Client: How does an antibody grip a site that mixes acidic side chains, which prefer water, with hydrophobic patches and exposed backbone? The target is UPF0235 protein D1222_01615, from Alphaproteobacteria.

Target sequence: MRLSVRVTPNASADRIEDLTHDADGRPSLKVRVRAVPEKGKANVAVEALLAKALGLPKSAVKVVTGQASRTKGVDIETENGSAAARQIEEWMGDG

Starting antibody Fv: VH: EVQLVQSGAEVKKPGSSVKVSCKASGGNFLDYAISWVRQAPGQGLEWMGGIILMADYTNYAQKFQGRVTITADESTSTAYMELSSLRSEDTAVYYCARKKFLKKGKDSSWGQGTLVTVSS VL: NFMLTQPHSVSESPGKTVTISCTRSSGSIGSSPVYWYQQRPGSAPTTVIYRNSDRLSGVPDRFSGSIDSSSNSASLTISGLKTEDEADYYCQSRDRDTVSRVFGGGTKLTVL

Predicted starting complex, target first:
């Protein structure tokens, strides 16, 4: 699956926050990381944070678009019906 | 106003495939999940699968795994459901249904349905 | 996987109250929100109850939804029954482990 993520680097904590919309009106998951926005450090921190939150190995989560942008596309390798897929639906506010 | 408009009725032979479209209007297309639900004559509702549009994530009912493919085209705000290897028991009305996942919004709507008849 | 069991049919007179049950076979009814749909003959379903107890816009306040953990069930209650309430009613919930949606078997409401 692919998830749009809005990243705040150089934050006081690593945290997954609520869904929001970017400037183009596209939905994205807000994420804060302590890492600075330099040399891919924020991208690595986002991958690690999401992998930990989803209970996935770090290799299953990769920033694939927007590597130099606050709005990033993140590929998540997970099986259908997995706990990770359920957690993503809960973040999206599925009832 | 949110509307889901589906493609027209189809008559198919056993062993063929059908692809039903569901064009959405109103709202932000990516804010929704779209489910496909069928209803055989005189029967109840049966969930076939769905797509979470912002994540491009599909999930299928085990019964249909391997025969159903759900896709979406953001540029046309249209979702598709394709069912392959059709049998007479696949004769049903096929519905798309849309549910908003974003904070604050009770937005749930159904398409008008598409009758698919499978006969020899 | 789990099943949602509804009575096959219920009937009641105009002005009275009816309750339609939706019992979950395994796992907690409270683990995922329950939705209720109305389907009049020859028509597409419409959503009447969103997330256990919330009415969708335009749904009369005589429709209400509830959850009972002790019986592991959801209920749709329709008070002040009207002839236009005659329809099939379906409950639906999500399978927490597979993210699949499960529909109840449906209940035919007759208003006599």
């Amino acid at each position: 699956m692919r998830l749009s993520v809005r990243v705040t680097p150089n934050a006081s904590a690593d945290r997954i926050e609520d869904l929001t919309h970017d400037a183009d009106g596209r939905p994205s998951l807000k994420v804060r990381v302590r890492a600075v926005p330099e040399k891919g450090k924020a991208n690595v921190a986002v991958e690690a944070l999401l992998a930990k939150a989803l209970g996935l190995p770090k290799s299953a989560v990769k920033v694939v678009t927007g590597q130099a942008s606050r709005t990033k596309g993140v590929d998540i390798e997970t099986e259908n019906g997995s706990a990770a897929a359920r957690q993503i639906e809960e973040w999206m506010g599925d009832g | 106003e949110v509307q889901l408009v589906q493609s027209g009725a189809e008559v198919k032979k056993p062993g063929s495939s059908v692809k039903v479209s569901c064009k959405a209007s109103g709202g932000n297309f990516l804010d929704y999940a779209i489910s496909w639900v069928r209803q055989a004559p005189g029967q109840g509702l049966e969930w076939m699968g769905g797509i979470i549009l912002m994540a491009d994530y599909t999930n299928y009912a085990q019964k249909f795994q391997g025969r159903v493919t759900i896709t979406a085209d953001e540029s046309t705000s249209t979702a598709y459901m394709e069912l392959s290897s059709l049998r007479s028991e696949d004769t049903a009305v096929y519905y798309c249904a849309r549910k908003k996942f974003l904070k604050k919004g009770k937005d749930s709507s159904w398409g008008q349905g598409t009758l698919v008849t499978v006969s020899s | 996987n789990f099943m949602l069991t509804q009575p096959h049919s219920v009937s009641e007179s105009p002005g009275k109250t009816v309750t339609i049950s939706c019992t979950r076979s395994s796992g907690s009814i409270g683990s995922s929100p329950v939705y209720w749909y109305q389907q009049r003959p020859g028509s597409a379903p419409t959503t009447v109850i969103y997330r256990n107890s919330d009415r969708l816009s335009g749904v009369p306040d005589r429709f209400s939804g509830s959850i009972d953990s002790s019986s592991n069930s959801a209920s749709l209650t329709i008070s002040g029954l009207k002839t236009e309430d005659e329809a099939d009613y379906y409950c639906q919930s999500r399978d927490r482990d597979t993210v699949s949606r499960v529909f109840g078997g449906g209940t035919k409401l007759t208003v006599l």

Consultant: It has to cover nonpolar surface while giving buried polar groups new partners. Nothing here comes from an experiment: structures and binding effects alike are computed. HC and LC mark the antibody's heavy and light chains, each numbered sequentially.

Client: What does HC Asp31His with LC Arg94Asn do in the first round?

Consultant: Predicted affinity falls sharply. In the starting design, HC Asp31 in CDR-H1 hydrogen-bonds to target His21, and LC Arg94 in CDR-L3 forms a salt bridge with target Glu89. The variant cannot be placed reliably, so its contacts are unknown.

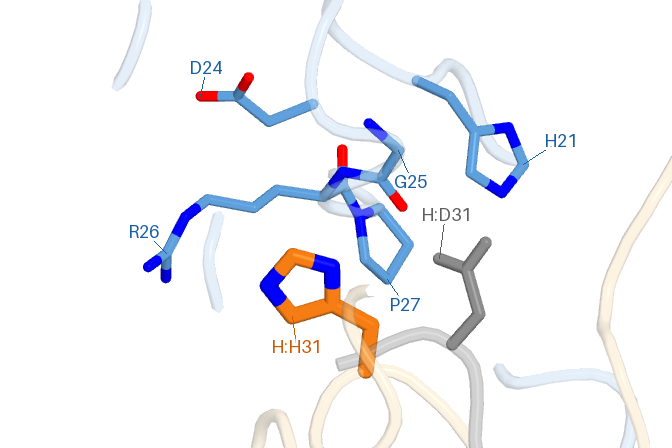
HC Asp31His near target His21, Arg26 and Pro27, with the old side chain gray, the new one orange and target residues blue. Here and below, any dashes link polar atoms that lie close in one sampled model; the description keeps to bonds found in a majority of the models.

Client: And HC Asp31Thr with the same LC Arg94Asn?

Consultant: That ranks far worse than the start, again without a trustworthy structure. The same side chains are replaced, and since both rounds share LC Arg94Asn, neither isolates HC position 31.

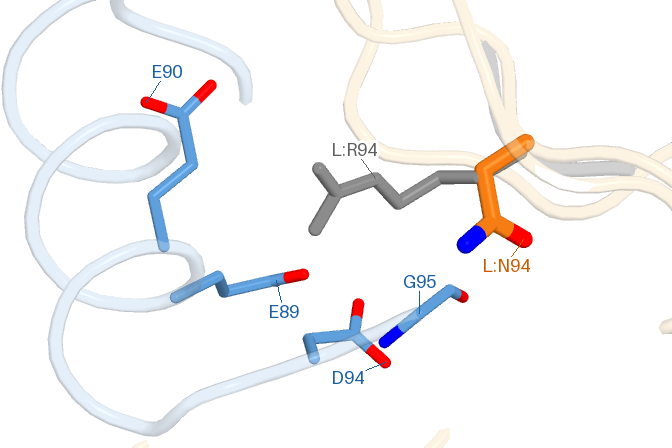
LC Arg94Asn, overlaid on the earlier design's pose, near target Glu89, Glu90 and Asp94.

Client: What about HC Leu30Gly/Asp56Glu?

Consultant: It is expected to hurt badly. HC Leu30 lies against target Arg26 and Pro27, while HC Asp56 only grazes target Arg2. The new arrangement is uncertain, but glycine plausibly leaves that patch uncovered. The start remains the current lead.

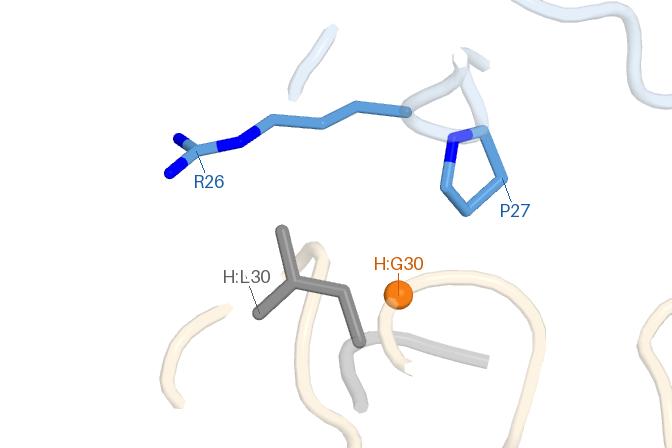
HC Leu30Gly beside target Arg26 and Pro27.

Client: How does HC Leu102Phe with LC Pro33Tyr fare?

Consultant: Predicted affinity rises, making this the current lead. In CDR-H3, leucine covers target Leu19 and His21; phenylalanine also reaches Thr20 and Pro27, suggesting a broad ring suits this strand surface. LC position 33 trades packing against target Gly95 for a hydrogen bond between their backbones. Either mutation could be responsible.

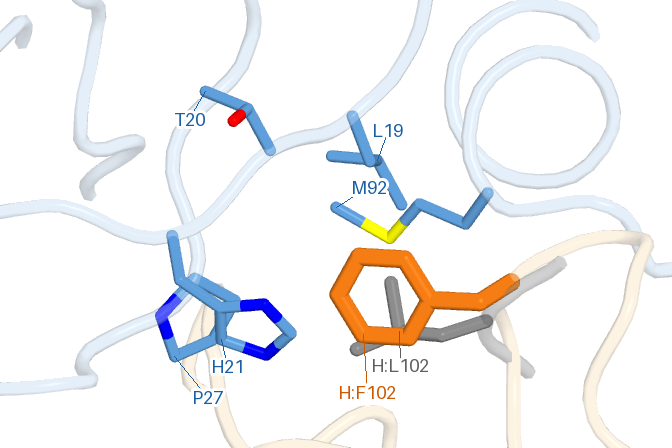
HC Leu102Phe among target Leu19, Thr20, His21 and Pro27.

Client: What comes of HC Asn59Leu with LC Ser31Arg?

Consultant: The ranking hardly moves, so neither is kept. HC Leu59 meets target Glu89 more fully than asparagine does, but HC Tyr57 loses its contact there, perhaps an even trade. LC Ser31 skims target Gly95, whereas arginine finds no stable partner.

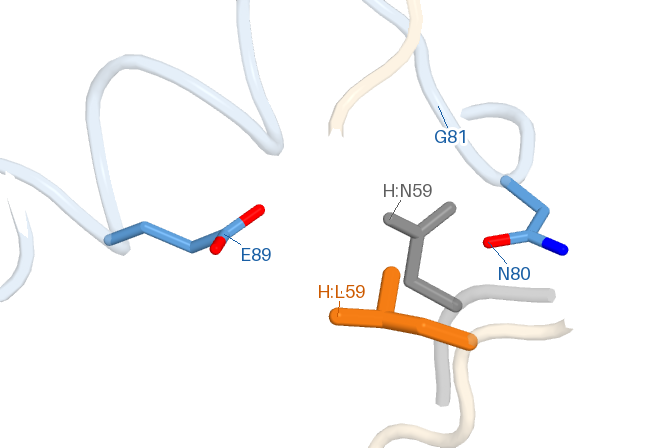
HC Asn59Leu near target Asn80, Gly81 and Glu89.

Client: And HC Asp31Leu with LC Arg96Tyr?

Consultant: The pair is predicted to bind worse. HC Leu31 gives up the hydrogen bond to target His21 and settles against Arg26 and Pro27 as the antibody shifts. LC Tyr96 replaces a salt bridge to target Glu90 with a hydrogen bond. Either polar loss may contribute.

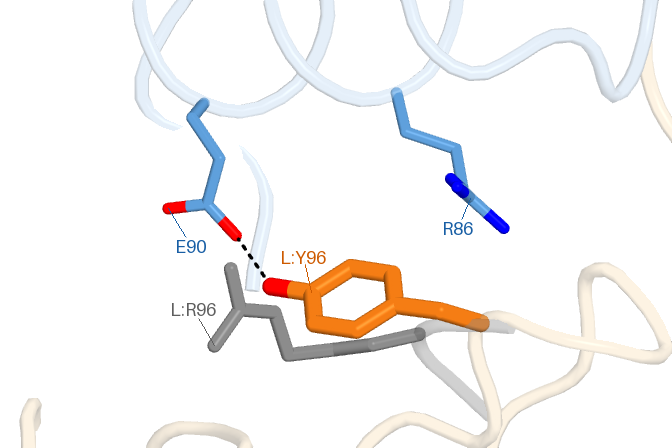
LC Arg96Tyr beside target Arg86 and Glu90.

Client: What about HC Asn28Ser with LC Val99Asn?

Consultant: Predicted affinity holds about level, and the current lead stays. HC position 28 loses its hydrogen bond to the target's Gly25 backbone. LC position 99 exchanges packing against target Arg86 and Glu89 for a hydrogen bond to Glu89, which may compensate.

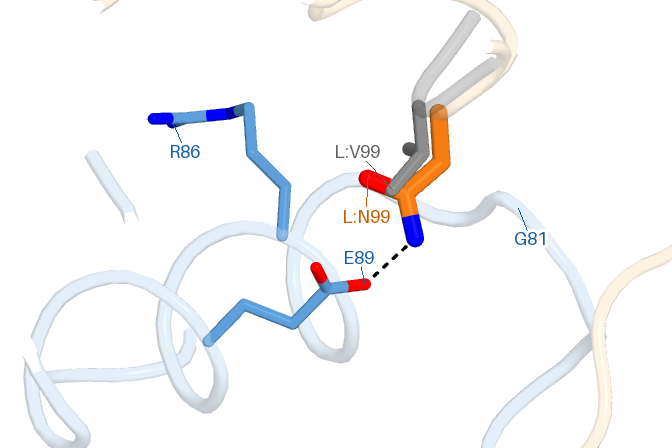
LC Val99Asn near target Arg86 and Glu89.

Client: How does HC Ala55Ile with LC Arg94Leu compare?

Consultant: It ranks about the same and is not adopted. HC Ile55 rests against target Met1 and Leu3, which alanine only brushes. LC Leu94 contacts target Glu90, giving up arginine's bonds to Glu89 and the Asp94 backbone, and the antibody repositions. That arginine therefore seems replaceable, at least in this pairing.

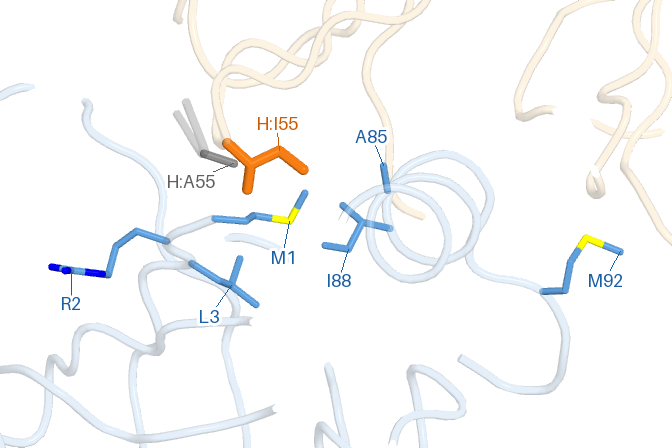
HC Ala55Ile near target Met1, Leu3 and Met92.

Client: And HC Phe102Met with LC Ser32Met?

Consultant: Predicted affinity falls. HC Met102 keeps target Leu19 and His21 but misses Thr20 and Pro27, as leucine does, which again suggests the ring matters. LC position 32 merely moves a faint contact from target Gly95 to Glu90, though its share is unresolved.

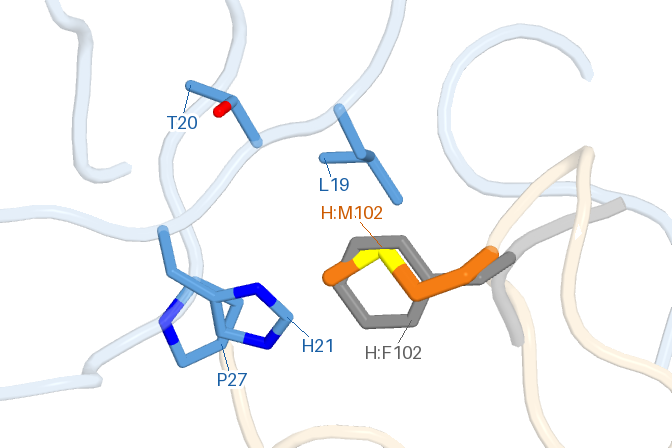
HC Phe102Met among target Leu19, Thr20, His21 and Pro27.

Client: What does HC Asn59Lys with LC Val99Trp do?

Consultant: It ranks far worse, with no dependable model of the complex. HC Asn59 and LC Val99 both adjoin target Glu89. Lysine would complement that charge, but two larger side chains may crowd the helix.

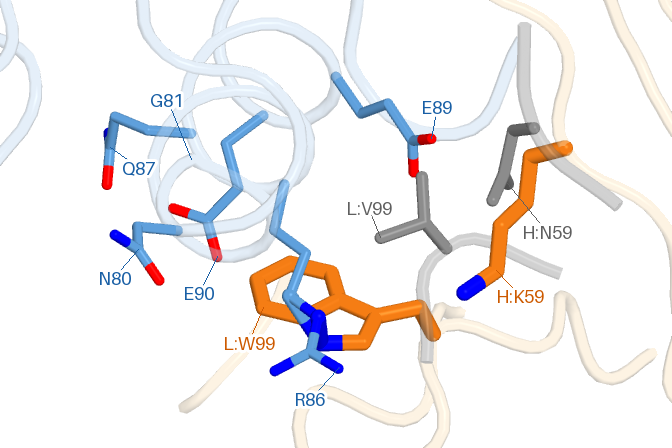
LC Val99Trp and HC Asn59Lys around target Asn80, Arg86 and Glu89.

Client: What about LC Ser32Thr/Thr98Ser?

Consultant: Little change is expected, and neither carries forward. LC Thr32 sits more snugly against target Gly95, and LC Ser98 brushes target Arg86 where threonine has no lasting contact. Hydrogen bonds appear elsewhere too, so the contacts don't explain the flat result.

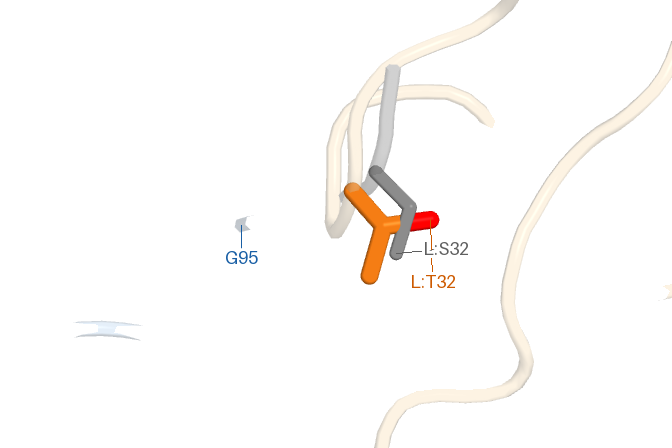
LC Ser32Thr beside target Gly95.

Client: And LC Ser31Ala/Arg101His?

Consultant: These mutations are expected to hurt. LC Arg101 forms salt bridges with target Glu89 and Asp94; histidine, shorter and mostly neutral, scarcely reaches Asp94. LC position 31 loses only a glancing contact with target Gly95, so the missing charge is the likelier cause.

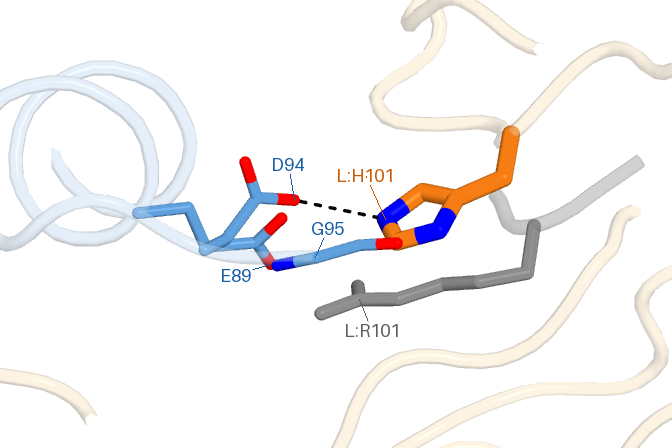
LC Arg101His near target Glu89, Asp94 and Gly95.

Client: How does HC Leu30Glu/Ile52Arg fare?

Consultant: It is predicted to bind far worse, and its placement is unclear. In the current lead, HC Leu30 covers target Pro27, and HC Ile52 in CDR-H2 lies against target Glu89 and Met92. Glutamate may suit the nonpolar proline poorly, and arginine may be too long.

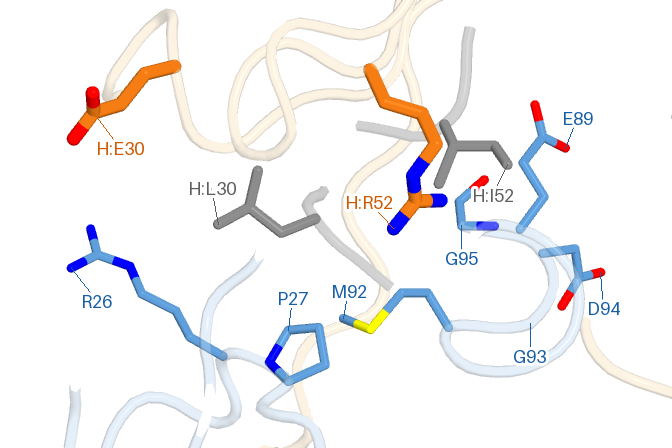
HC Leu30Glu/Ile52Arg with target Pro27, Glu89 and Met92.

Client: What about HC Leu30Ser/Asn59Gly?

Consultant: Predicted affinity drops steeply, and no reliable structure emerges. Serine probably cannot cover target Pro27 as leucine does. Glycine removes a side chain that lightly meets target Glu89, and could also loosen CDR-H2.

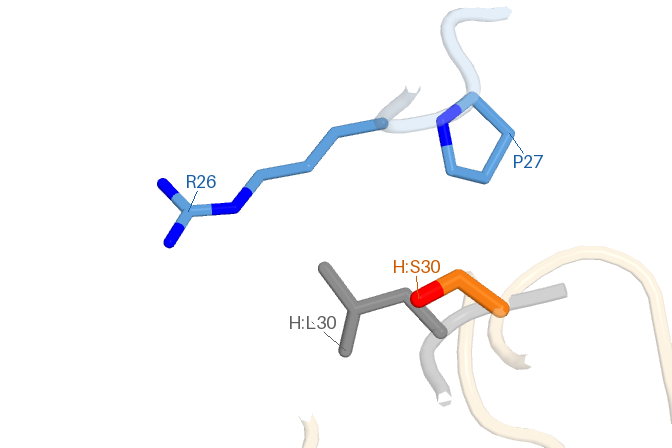
HC Leu30Ser beside target Arg26 and Pro27.

Client: And HC Ile52His/Phe101Asn?

Consultant: This ranks better and becomes the current lead. HC His52 preserves isoleucine's packing against target Glu89 and Met92 while hydrogen-bonding to Glu89. HC Asn101 still touches target Met92 and now bonds to its backbone. Adding polar partners without sacrificing packing may explain the pair's gain.

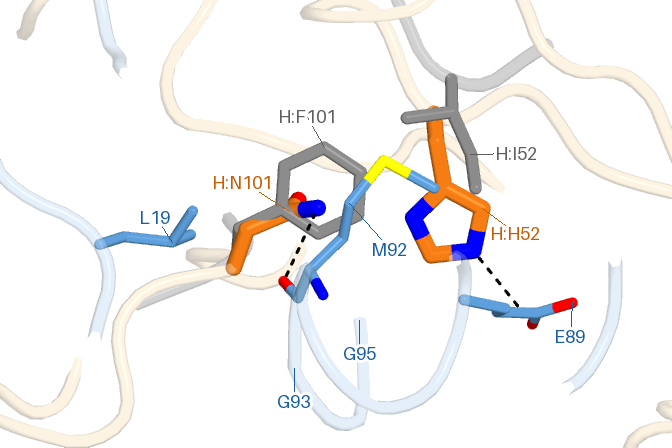
HC Ile52His/Phe101Asn around target Glu89, Met92 and Gly93.

Client: What does HC Lys100Tyr/Asn101Thr do?

Consultant: It is expected to help, and both mutations are kept. HC Tyr100 grazes target His21 and Asp94, where lysine has no steady partner, and HC Thr101 retains the bond to the target's Met92 backbone. HC Lys99 gains a hydrogen bond to the backbone of target Gly95, but HC Asn28 loses its own to Gly25. The contacts offer no clear explanation.

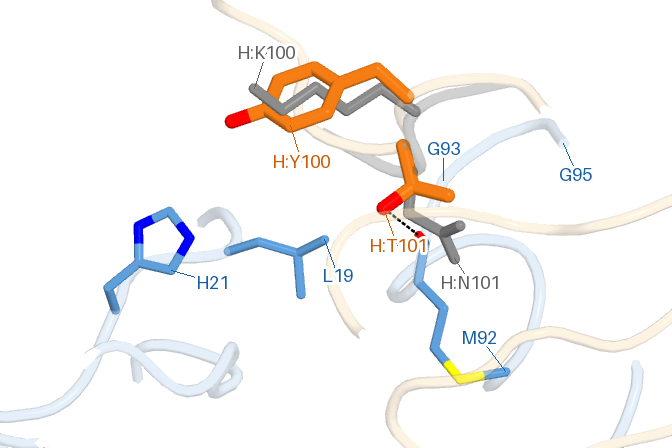
HC Lys100Tyr/Asn101Thr near target His21, Met92 and Gly95.

Client: Which design ranks best overall?

Consultant: That one, which is predicted to bind far better than the start. It carries HC Ile52His/Lys100Tyr/Phe101Thr/Leu102Phe and LC Pro33Tyr.

Final sequence: VH: EVQLVQSGAEVKKPGSSVKVSCKASGGNFLDYAISWVRQAPGQGLEWMGGIHLMADYTNYAQKFQGRVTITADESTSTAYMELSSLRSEDTAVYYCARKYTFKKGKDSSWGQGTLVTVSS VL: NFMLTQPHSVSESPGKTVTISCTRSSGSIGSSYVYWYQQRPGSAPTTVIYRNSDRLSGVPDRFSGSIDSSSNSASLTISGLKTEDEADYYCQSRDRDTVSRVFGGGTKLTVL

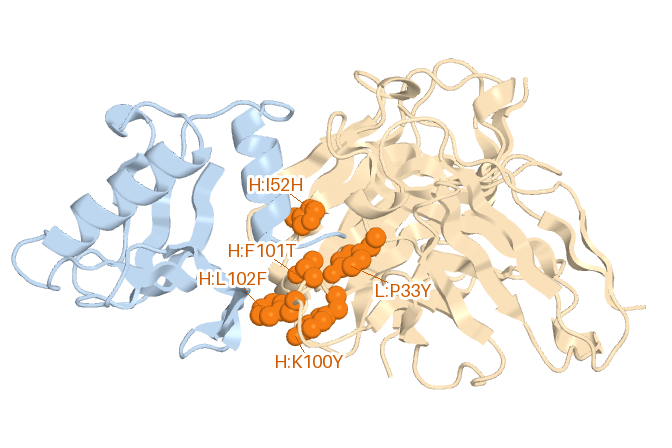
The whole final complex, with the target pale blue, the antibody pale orange and side chains that differ from the start as orange spheres.

Client: So what does this target want from a binder?

Consultant: Every round pairs mutations, so preferences at single positions are inferences. Along the target's strands, the predictions favor an aromatic ring at HC 102 over Leu19, Thr20, His21 and Pro27, leucine at HC 30 against Pro27, and aspartate at HC 31 bonding to His21. HC Met54 and Tyr57 supply further packing but are never varied.

Around the target's acidic helix and tail, they favor histidine at HC 52 against Glu89 and Met92, and a small hydrogen-bond donor at HC 101 for the Met92 backbone. Arginines at LC 96 and 101 meet target Glu90 and Glu89, while LC Arg94 adds salt bridges but appears more negotiable.

The predictions argue against small or charged residues at HC 30, replacing HC Asp31, giving up the HC Phe102 ring, neutralizing LC Arg96 or Arg101, and crowding target Glu89 with long or bulky side chains at HC 52, HC 59 and LC 99.